Side-chain swaps in a nanobody modeled against a phage tail protein

The starting design was a nanobody (VHH) that sat across a helix, strands and an acidic loop of its target, a phage tail protein.

Target sequence: MFAAKSTCGFYDPSFQQCIPDDAVEITADEHMVLLEGQGKGKLISWGDDGYPFLTEMPAPSPEQLATVERAWRDSRLSATDSVVARHRDEQEEALGTTLTSEQYVELQTYRRTLRNWPEAGGFPLSEHRPPAPTWLSTLPQ

Starting nanobody: QVQLQESGGGLVQAGGSLRLSCAASGSISNDYRITWYRQAPGKQREWVATMPVSGGPRYASSVEGRFTLSRDNAKNTVYLQMNSLKPEDTAVYYCNLVYLQEQYWGQGTQVTVSS

A model of the two together, with the target as the first chain:
């Protein structure tokens, strides 16, 4: 079994004839331990000697977490835009609304809380995301 | 649980020889890789030589022909024989052990080559 830093790949000479020039020999047990570690969420890194080894995945920076949480917030606002538009159209038609007046107020409160999520004390920790109204997931399409 | 002990550093005149040792202890079998690195003051760490689990020893071009790795499996020790030493070889030498694909580092041993 061969490992190549140039391609970050593993090669079996029994099945492959084009092996990178920088390839180093590793044992089958070494390859298995690398794959098992990768399956458990570790990273395969490559030394200056061309050999692979396992490292821990680095923790995300606060800035990376903030980017994810702003994207999540924008997705939730976008997903509820149609619910707001439907309610307004239904009011203009005067044929009854899918949301009650109380539900519409809850929705607008939720959307305001989403807009303010980046300023909340729990930001950018996903476990502190503003909760959606429980009825929102039960709406008809 | 793996510990490394480096030894064999010192002061030597140019053209002289030193033998560095990297001894592994703890819960370890003999299927490990040992790599020597060196770092001179104000420079980046440089790869020197590797004793792999399988295959023969490998050397950086700057030391090939002058440095020789050998291994004593009974003592879990890898030796770096350094011959024809030059002032440019002056550095702290570190051993790096990879066992079960995890890294372990020694404390470093000083090698000083006077002109």
């Amino acid at each position: 079994m061969f490992a190549a830093k140039s391609t970050c790949g593993f090669y079996d000479p029994s099945f492959q004839q084009c092996i990178p020039d920088d390839a180093v020999e590793i044992t089958a047990d070494e390859h298995m331990v690398l794959l098992e570690g990768q399956g458990k969420g570790k990273l395969i890194s490559w030394g200056d000697d061309g050999y692979p080894f396992l490292t821990e995945m680095p923790a995300p920076s606060p800035e990376q977490l903030a980017t994810v949480e702003r994207a999540w917030r924008d997705s939730r606002l976008s997903a509820t835009d149609s619910v707001v538009a439907r309610h307004r159209d239904e009011q203009e038609e005067a044929l009854g609304t899918t949301l009650t007046s109380e539900q519409y107020v809850e929705l607008q409160t939720y959307r305001r809380t989403l807009r303010n999520w980046p300023e909340a004390g729990g930001f950018p920790l996903s476990e502190h995301r503003p909760p959606a109204p429980t009825w929102l997931s039960t709406l008809p399409q | 649980q793996v510990q490394l002990q480096e030894s064999g550093g010192g002061l030597v005149q140019a053209g002289g020889s030193l033998r560095l040792s990297c001894a592994a202890s703890g819960s370890i079998s003999n299927d490990y890789r040992i790599t020597w690195y060196r770092q001179a003051p104000g420079k980046q760490r440089e790869w020197v030589a590797t004793m792999p689990v399988s295959g023969g020893p490998r050397y950086a071009s700057s030391v090939e022909g002058r440095f020789t790795l050998s291994r004593d499996n009974a003592k879990n020790t890898v030796y770096l024989q350094m011959n024809s030493l030059k002032p440019e070889d002056t550095a702290v030498y570190y051993c790096n052990l990879v066992y079960l694909q995890e890294q372990y580092w020694g404390q470093g041993t000083q090698v000083t080559v006077s002109s």

All structures and effects on binding were computed, and none was tested experimentally. Residues are numbered sequentially along each chain, not by an antibody scheme.

In the binder's CDR1, Arg33 formed a salt bridge with target Glu30, lay against Tyr51 and hydrogen-bonded to the target's Pro52 backbone. Binder Thr35, Trp47 and Thr50 gathered around target Asp49, while CDR2 covered Tyr51. In CDR3, Gln101 rested on the target's hydrophobic Val33, Leu34 and Leu54, Glu102 paired with target Lys42, and Gln103 met target Phe53. This design was the first reference, the best so far, on which mutants were built and against which they were judged.

1. Arg58Tyr+Gln101Phe replaced a CDR2 arginine lying on target Tyr51 and the glutamine whose backbone hydrogen-bonded to that of target Leu54. If both swaps were made, the binder was predicted to bind far worse. No reliable pose emerged. A rigid ring at 101 may have crowded the target helix, although the swaps were not tested apart.

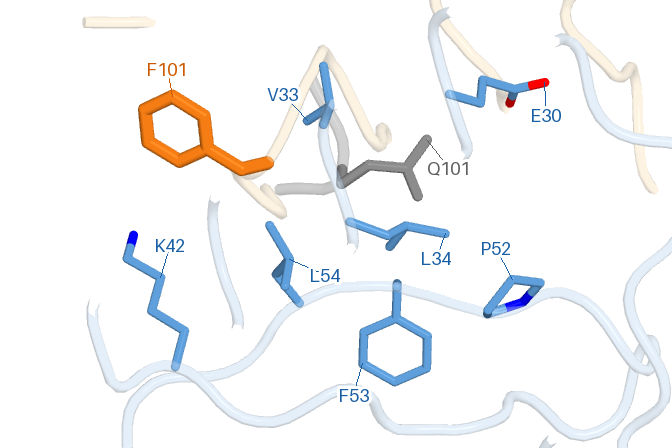
Gln101Phe is shown near target Val33, Leu34 and Leu54, with the old side chain gray, the new one orange and target residues blue. These views use one predicted model apiece and draw its polar contacts as dashes; the description keeps to bonds found in a majority of the models.

2. Val53Ala+Gln101Ala shortened the CDR2 valine resting on target Glu30 and the glutamine on the hydrophobic patch. Once these swaps were in place, the modeled binder held the target more loosely. Ala53 only grazed target Thr27 and Glu30, while Ala101 lost Val33 but kept Leu34, Leu54 and the backbone bond. Thinner packing at 53 was a plausible cause.

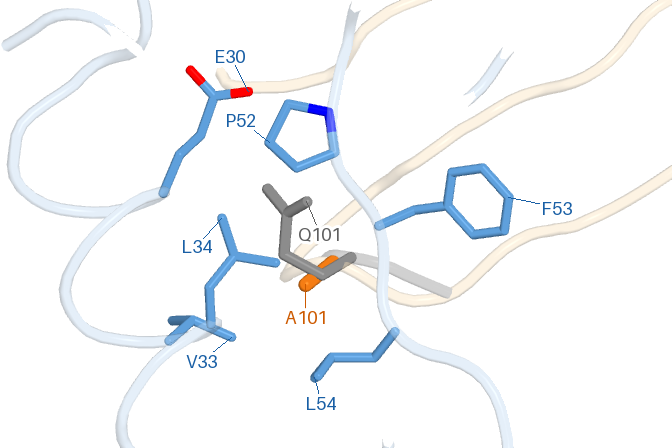
Gln101Ala is shown beside target Val33, Leu34 and Leu54.

3. Thr35Val+Ser54Asn changed a threonine hydrogen-bonded to target Asp49 and a CDR2 serine that skimmed Glu25 and Thr27. Predicted binding after these swaps was weaker. Both new residues made only glancing contact. Farther away, Gln101 lost target Leu34 and its backbone bond, and Glu102 lost its salt bridge, suggesting that the swaps had unsettled CDR3.

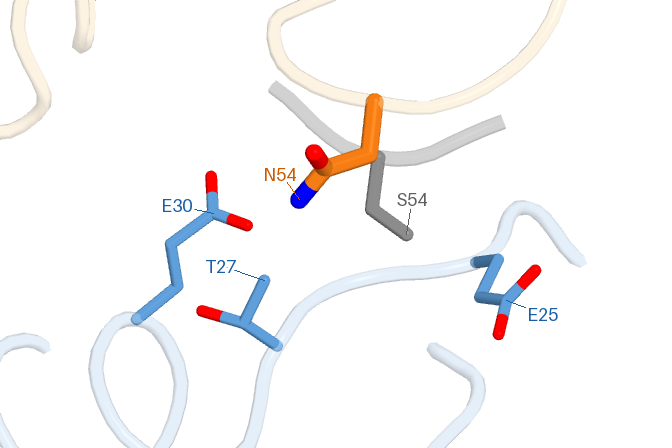
Ser54Asn is shown with target Glu25, Thr27 and Glu30.

4. Arg33Val+Val53Arg+Leu100Ile altered the arginine and valine contacting target Glu30, along with a CDR3 leucine that brushed target Val33. The combination likely made a far looser binder, and it could not be placed with confidence. Valine at 33 offered neither charge nor reach, and an arginine at 53 apparently did not compensate.

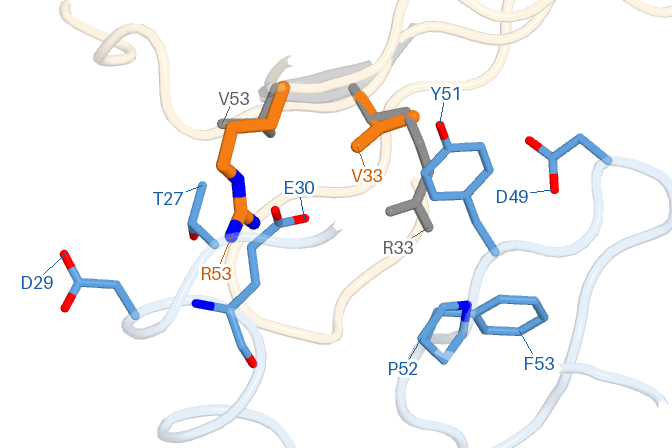
Arg33Val and Val53Arg are laid onto the reference pose near target Thr27, Glu30 and Tyr51.

5. Arg33Ile+Gly55Glu replaced the salt-bridge partner of target Glu30 and a CDR2 glycine at the fringe of Glu25. By prediction, the pair may have rendered the binder far less potent. The model gave no dependable pose. Removing a positive charge and adding a negative one probably suited this acidic surface poorly.

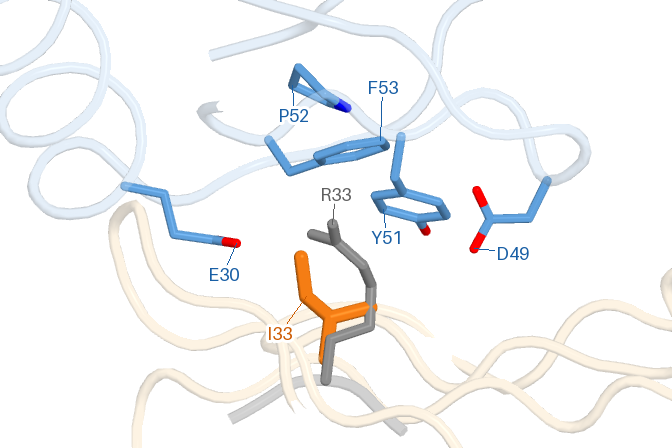
Arg33Ile is laid onto the reference pose near target Glu30, Asp49 and Tyr51.

6. Arg33Phe+Gln101Ile exchanged the arginine spanning target Glu30 and Tyr51 and the glutamine on Val33, Leu34 and Leu54. If these were made, the binder was expected to bind far worse. Its placement was uncertain. Phenylalanine could in principle pack against a tyrosine, but could not supply arginine's salt bridge or hydrogen bond, which may explain the loss.

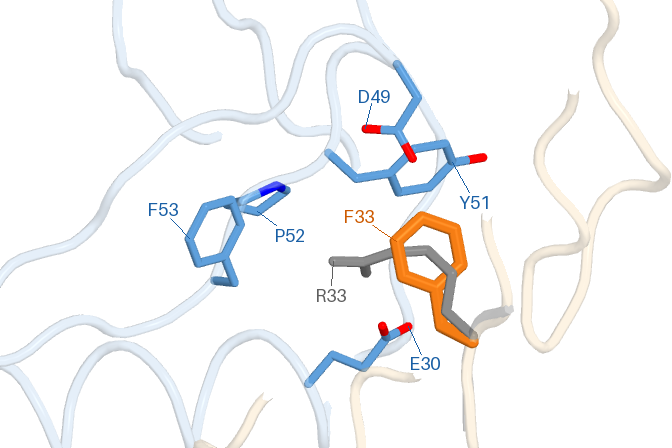
Arg33Phe is laid onto the reference pose beside target Glu30, Tyr51 and Pro52.

7. Thr35Ala+Gln101Ala trimmed the threonine bonded to target Asp49 and the glutamine on the hydrophobic patch. Once both were adopted, the binder was predicted to bind more tightly, and this mutant became the reference. Ala35 scarcely reached Asp49, while Ala101 retained target Leu34, Leu54 and the backbone bond. The threonine's hydrogen bond thus seemed dispensable. Small side chains may have eased the fit, but the contacts did not explain the gain.

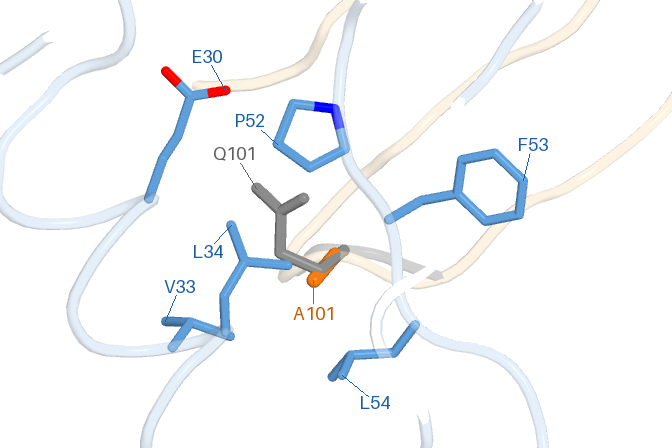
Gln101Ala is shown with target Val33, Leu34, Phe53 and Leu54.

8. Ala35Thr+Ser54Asp restored threonine where alanine lightly touched target Asp49, and replaced the serine near Glu25 and Thr27. Computed binding afterward was weaker. Thr35 regained its hydrogen bond and pressed on Asp49, but binder Thr50 lost its packing there, and Asp54 only grazed target Thr27. Competition between the threonines, or repulsion between Asp54 and target Glu25, could have been responsible.

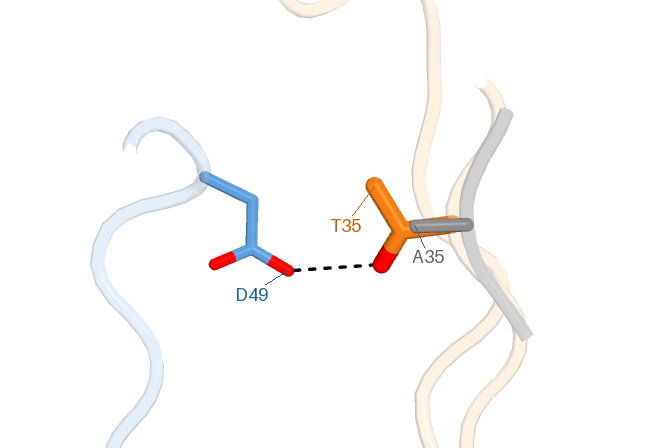
Ala35Thr is shown next to target Asp49.

9. Val53Ile+Ser54Ala changed neighbors in CDR2, the valine now resting on target Thr27 and Glu30 and the serine skimming Glu25 and Thr27. Together they likely made a tighter binder in the model, and both were carried forward. Ile53 kept the valine's partners and Ala54 settled against Glu25, although binder Trp47 lost target Asp48. Closer nonpolar packing along this edge probably helped, with neither swap isolated as the cause.

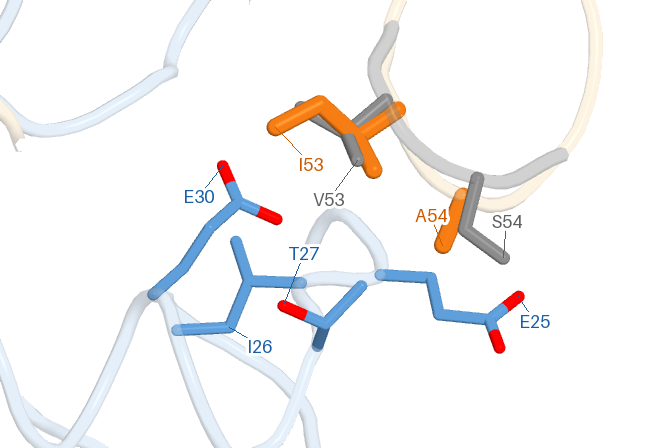
Val53Ile and Ser54Ala are shown with target Glu25, Thr27 and Glu30.

10. Pro52Phe+Arg58Met replaced two CDR2 residues lying on target Tyr51. The swaps may have left predicted potency about equal, and the reference was retained. The pose shifted, with Phe52 against target Val24, Asp49 and Tyr51, and Met58 against Asp49. Binder Arg33 traded Glu30 for a salt bridge with Asp49 and lost its bond to the target backbone. Binder Asp31 and Trp47 gained target Thr27 and Asp48, respectively, while Thr50 left target Tyr51. Gains and losses appeared to cancel.

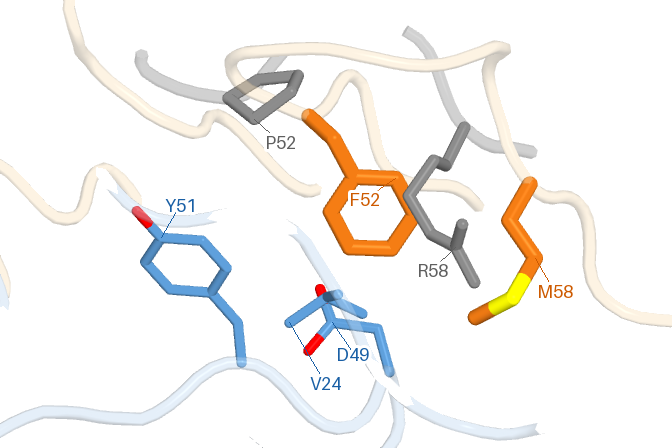
Pro52Phe and Arg58Met are shown with target Val24, Asp49 and Tyr51.

11. Arg33Ile+Ala101Trp changed the arginine paired with target Glu30 and the alanine tucked against Leu34 and Leu54. If both were made, the binder was predicted to bind far worse. No convincing complex formed in the model. Besides the missing charge, tryptophan was perhaps too bulky where the two backbones met.

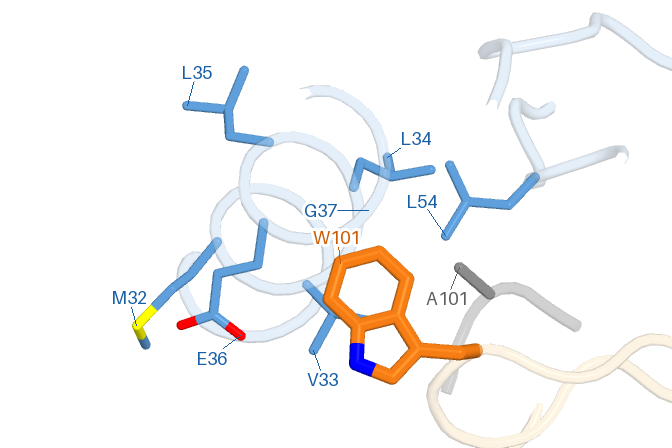
Ala101Trp is laid onto the reference pose near target Val33, Leu34, Gly37 and Leu54.

12. Arg33Leu+Ala54Ser replaced the same arginine and returned the alanine on target Glu25 to serine. Once so altered, the binder was expected to hold far more loosely, and its pose was unresolved. Because earlier references had docked with Ser54, the leucine was the likelier cause, suggesting that hydrophobic bulk could not stand in for arginine.

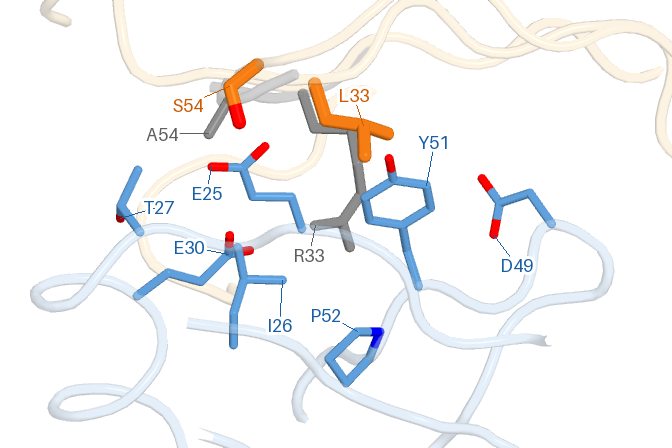
Arg33Leu and Ala54Ser are shown with target Glu25, Glu30 and Tyr51.

13. Ala54His+Ala101Val+Glu102Met enlarged the alanines on target Glu25 and on Leu34 and Leu54, and replaced the glutamate paired with Lys42. Modeled binding after these swaps was much weaker. Without a trustworthy pose, crowding at either alanine site could not be distinguished from loss of the salt bridge.

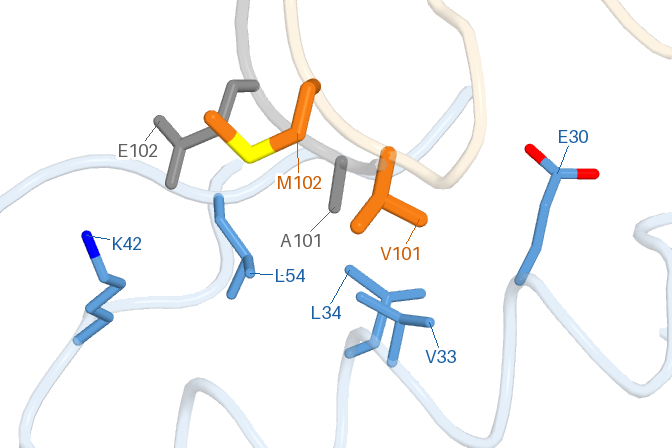
Ala101Val and Glu102Met are shown with target Leu34, Lys42 and Leu54.

14. Arg33Phe+Thr50Tyr+Gly55Ala altered the arginine on target Glu30, the threonine that bonded to Asp49 and touched Tyr51, and the glycine near Glu25. The set likely made a far looser binder, for which no pose was secure. Two large rings may have disrupted the polar contacts around target Tyr51.

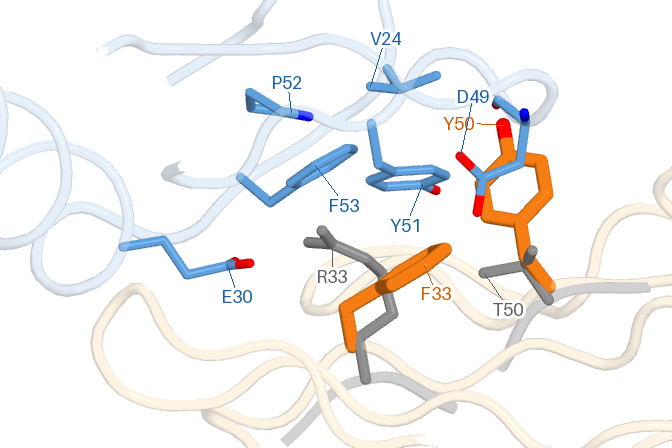
Arg33Phe and Thr50Tyr are laid onto the reference pose near target Glu30, Asp49 and Tyr51.

15. Pro52Gly+Gln103Phe replaced the binder's proline on target Tyr51 and its glutamine on target Phe53. In the model, this may have rendered the binder far less potent. Phe103 still met Phe53, but Gly52 hardly reached Tyr51. Binder Arg58 gained target Val24, and Ala101 lost target Leu34. Glycine plausibly removed packing and loosened CDR2, though Phe103 could also have contributed.

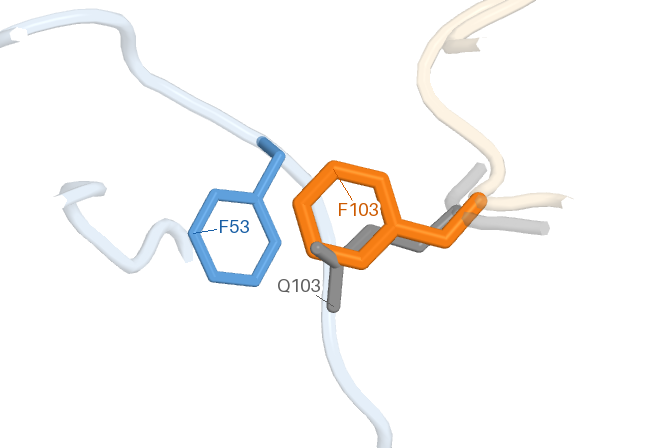
Gln103Phe is shown beside target Phe53.

16. Thr50Asp+Ala101Leu+Glu102Gln changed the threonine bonded to target Asp49, the alanine on Leu34 and Leu54, and the partner of Lys42. If all three were made, the binder was predicted to bind far worse. Its position could not be established. An aspartate facing Asp49 would probably be repelled, and extra bulk at 101 and lost charge at 102 may have added to the cost.

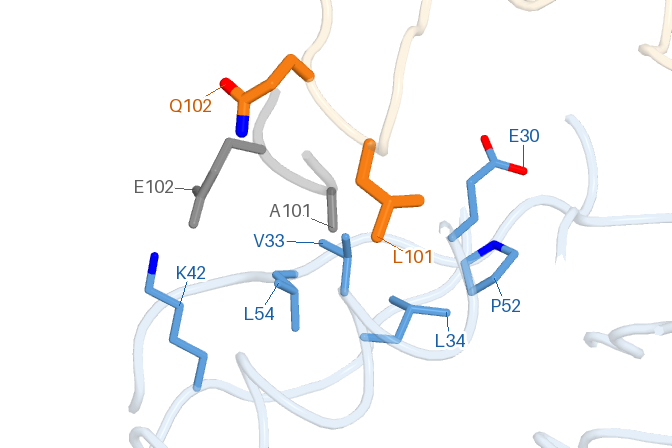
Ala101Leu and Glu102Gln are shown with target Leu34, Lys42 and Leu54.

17. Asp31Asn+Ile34Val+Pro52Tyr changed two CDR1 residues without persistent target contacts and the proline on target Tyr51. Once these were adopted, the binder was predicted to bind more tightly, and the mutant became the reference. In a shifted pose, Tyr52 lay against target Val24, Asp49 and Tyr51 and hydrogen-bonded to the Asp49 backbone. Asn31 met target Thr27, while Val34 made no lasting contact. Binder Arg33 again gave up target Glu30 and Pro52 for Asp49, and Thr50 left target Tyr51. In the framework, Tyr37 hydrogen-bonded to target Asp48 and Trp47 packed against it. The tyrosine hydroxyl, which Phe52 had lacked, may have helped secure the acidic loop, but the accompanying swaps also differed.

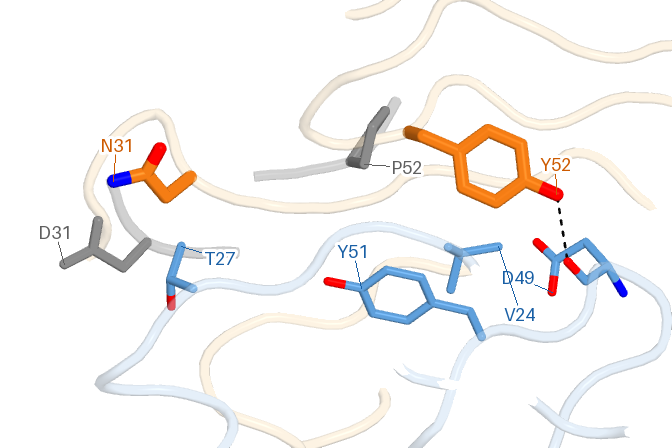
Pro52Tyr and Asp31Asn are shown with target Val24, Thr27, Asp49 and Tyr51.

The best design overall was mutant 17, which carried Asp31Asn+Ile34Val+Thr35Ala+Pro52Tyr+Val53Ile+Ser54Ala+Gln101Ala. It was predicted to bind far better than the starting design, with a confidently modeled interface.

Final nanobody: QVQLQESGGGLVQAGGSLRLSCAASGSISNNYRVAWYRQAPGKQREWVATMYIAGGPRYASSVEGRFTLSRDNAKNTVYLQMNSLKPEDTAVYYCNLVYLAEQYWGQGTQVTVSS

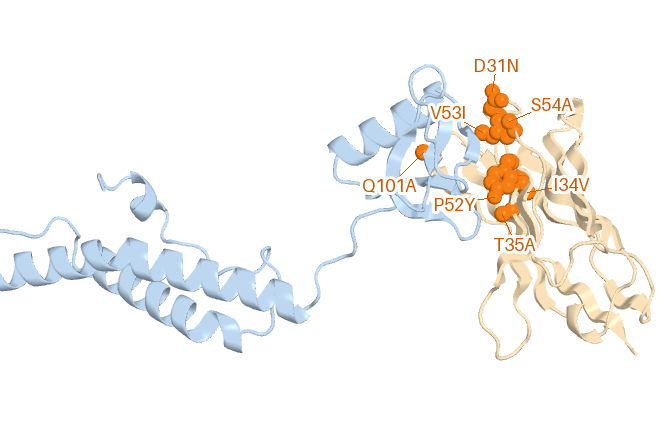
The final complex is shown with the target pale blue, the binder pale orange and the side chains that differ from the start as orange spheres.

The predictions favored a binder that gripped the target's acidic Asp48 and Asp49 loop and covered neighboring Tyr51. Binder position 33 called for arginine, whose long, charged side chain could lie on Tyr51 while pairing with either Glu30 or Asp49. Every mutant lacking it fared far worse, although each carried other swaps. Around it, the favored binder had a small hydrogen-bonding threonine at 50, a tyrosine at 52, an alanine at 35, and the framework aromatics Tyr37 and Trp47. Along target Glu25 and Thr27, it presented uncharged Asn31, Ile53 and Ala54.

In CDR3, the predictions favored alanine at 101, enough to meet target Val33, Leu34 and Leu54 while preserving the backbone hydrogen bond. Binder Val98 on target Tyr51 and Phe53, Leu100 on target Asp29, and Gln103 on target Phe53 completed the interface. Choices to avoid, all inferred from combined swaps, were hydrophobic replacements at 33, hydrophobic residues larger than alanine at 101, glycine at 52, and new acidic residues at 50, 54 or 55, where the binder faced an already negative surface.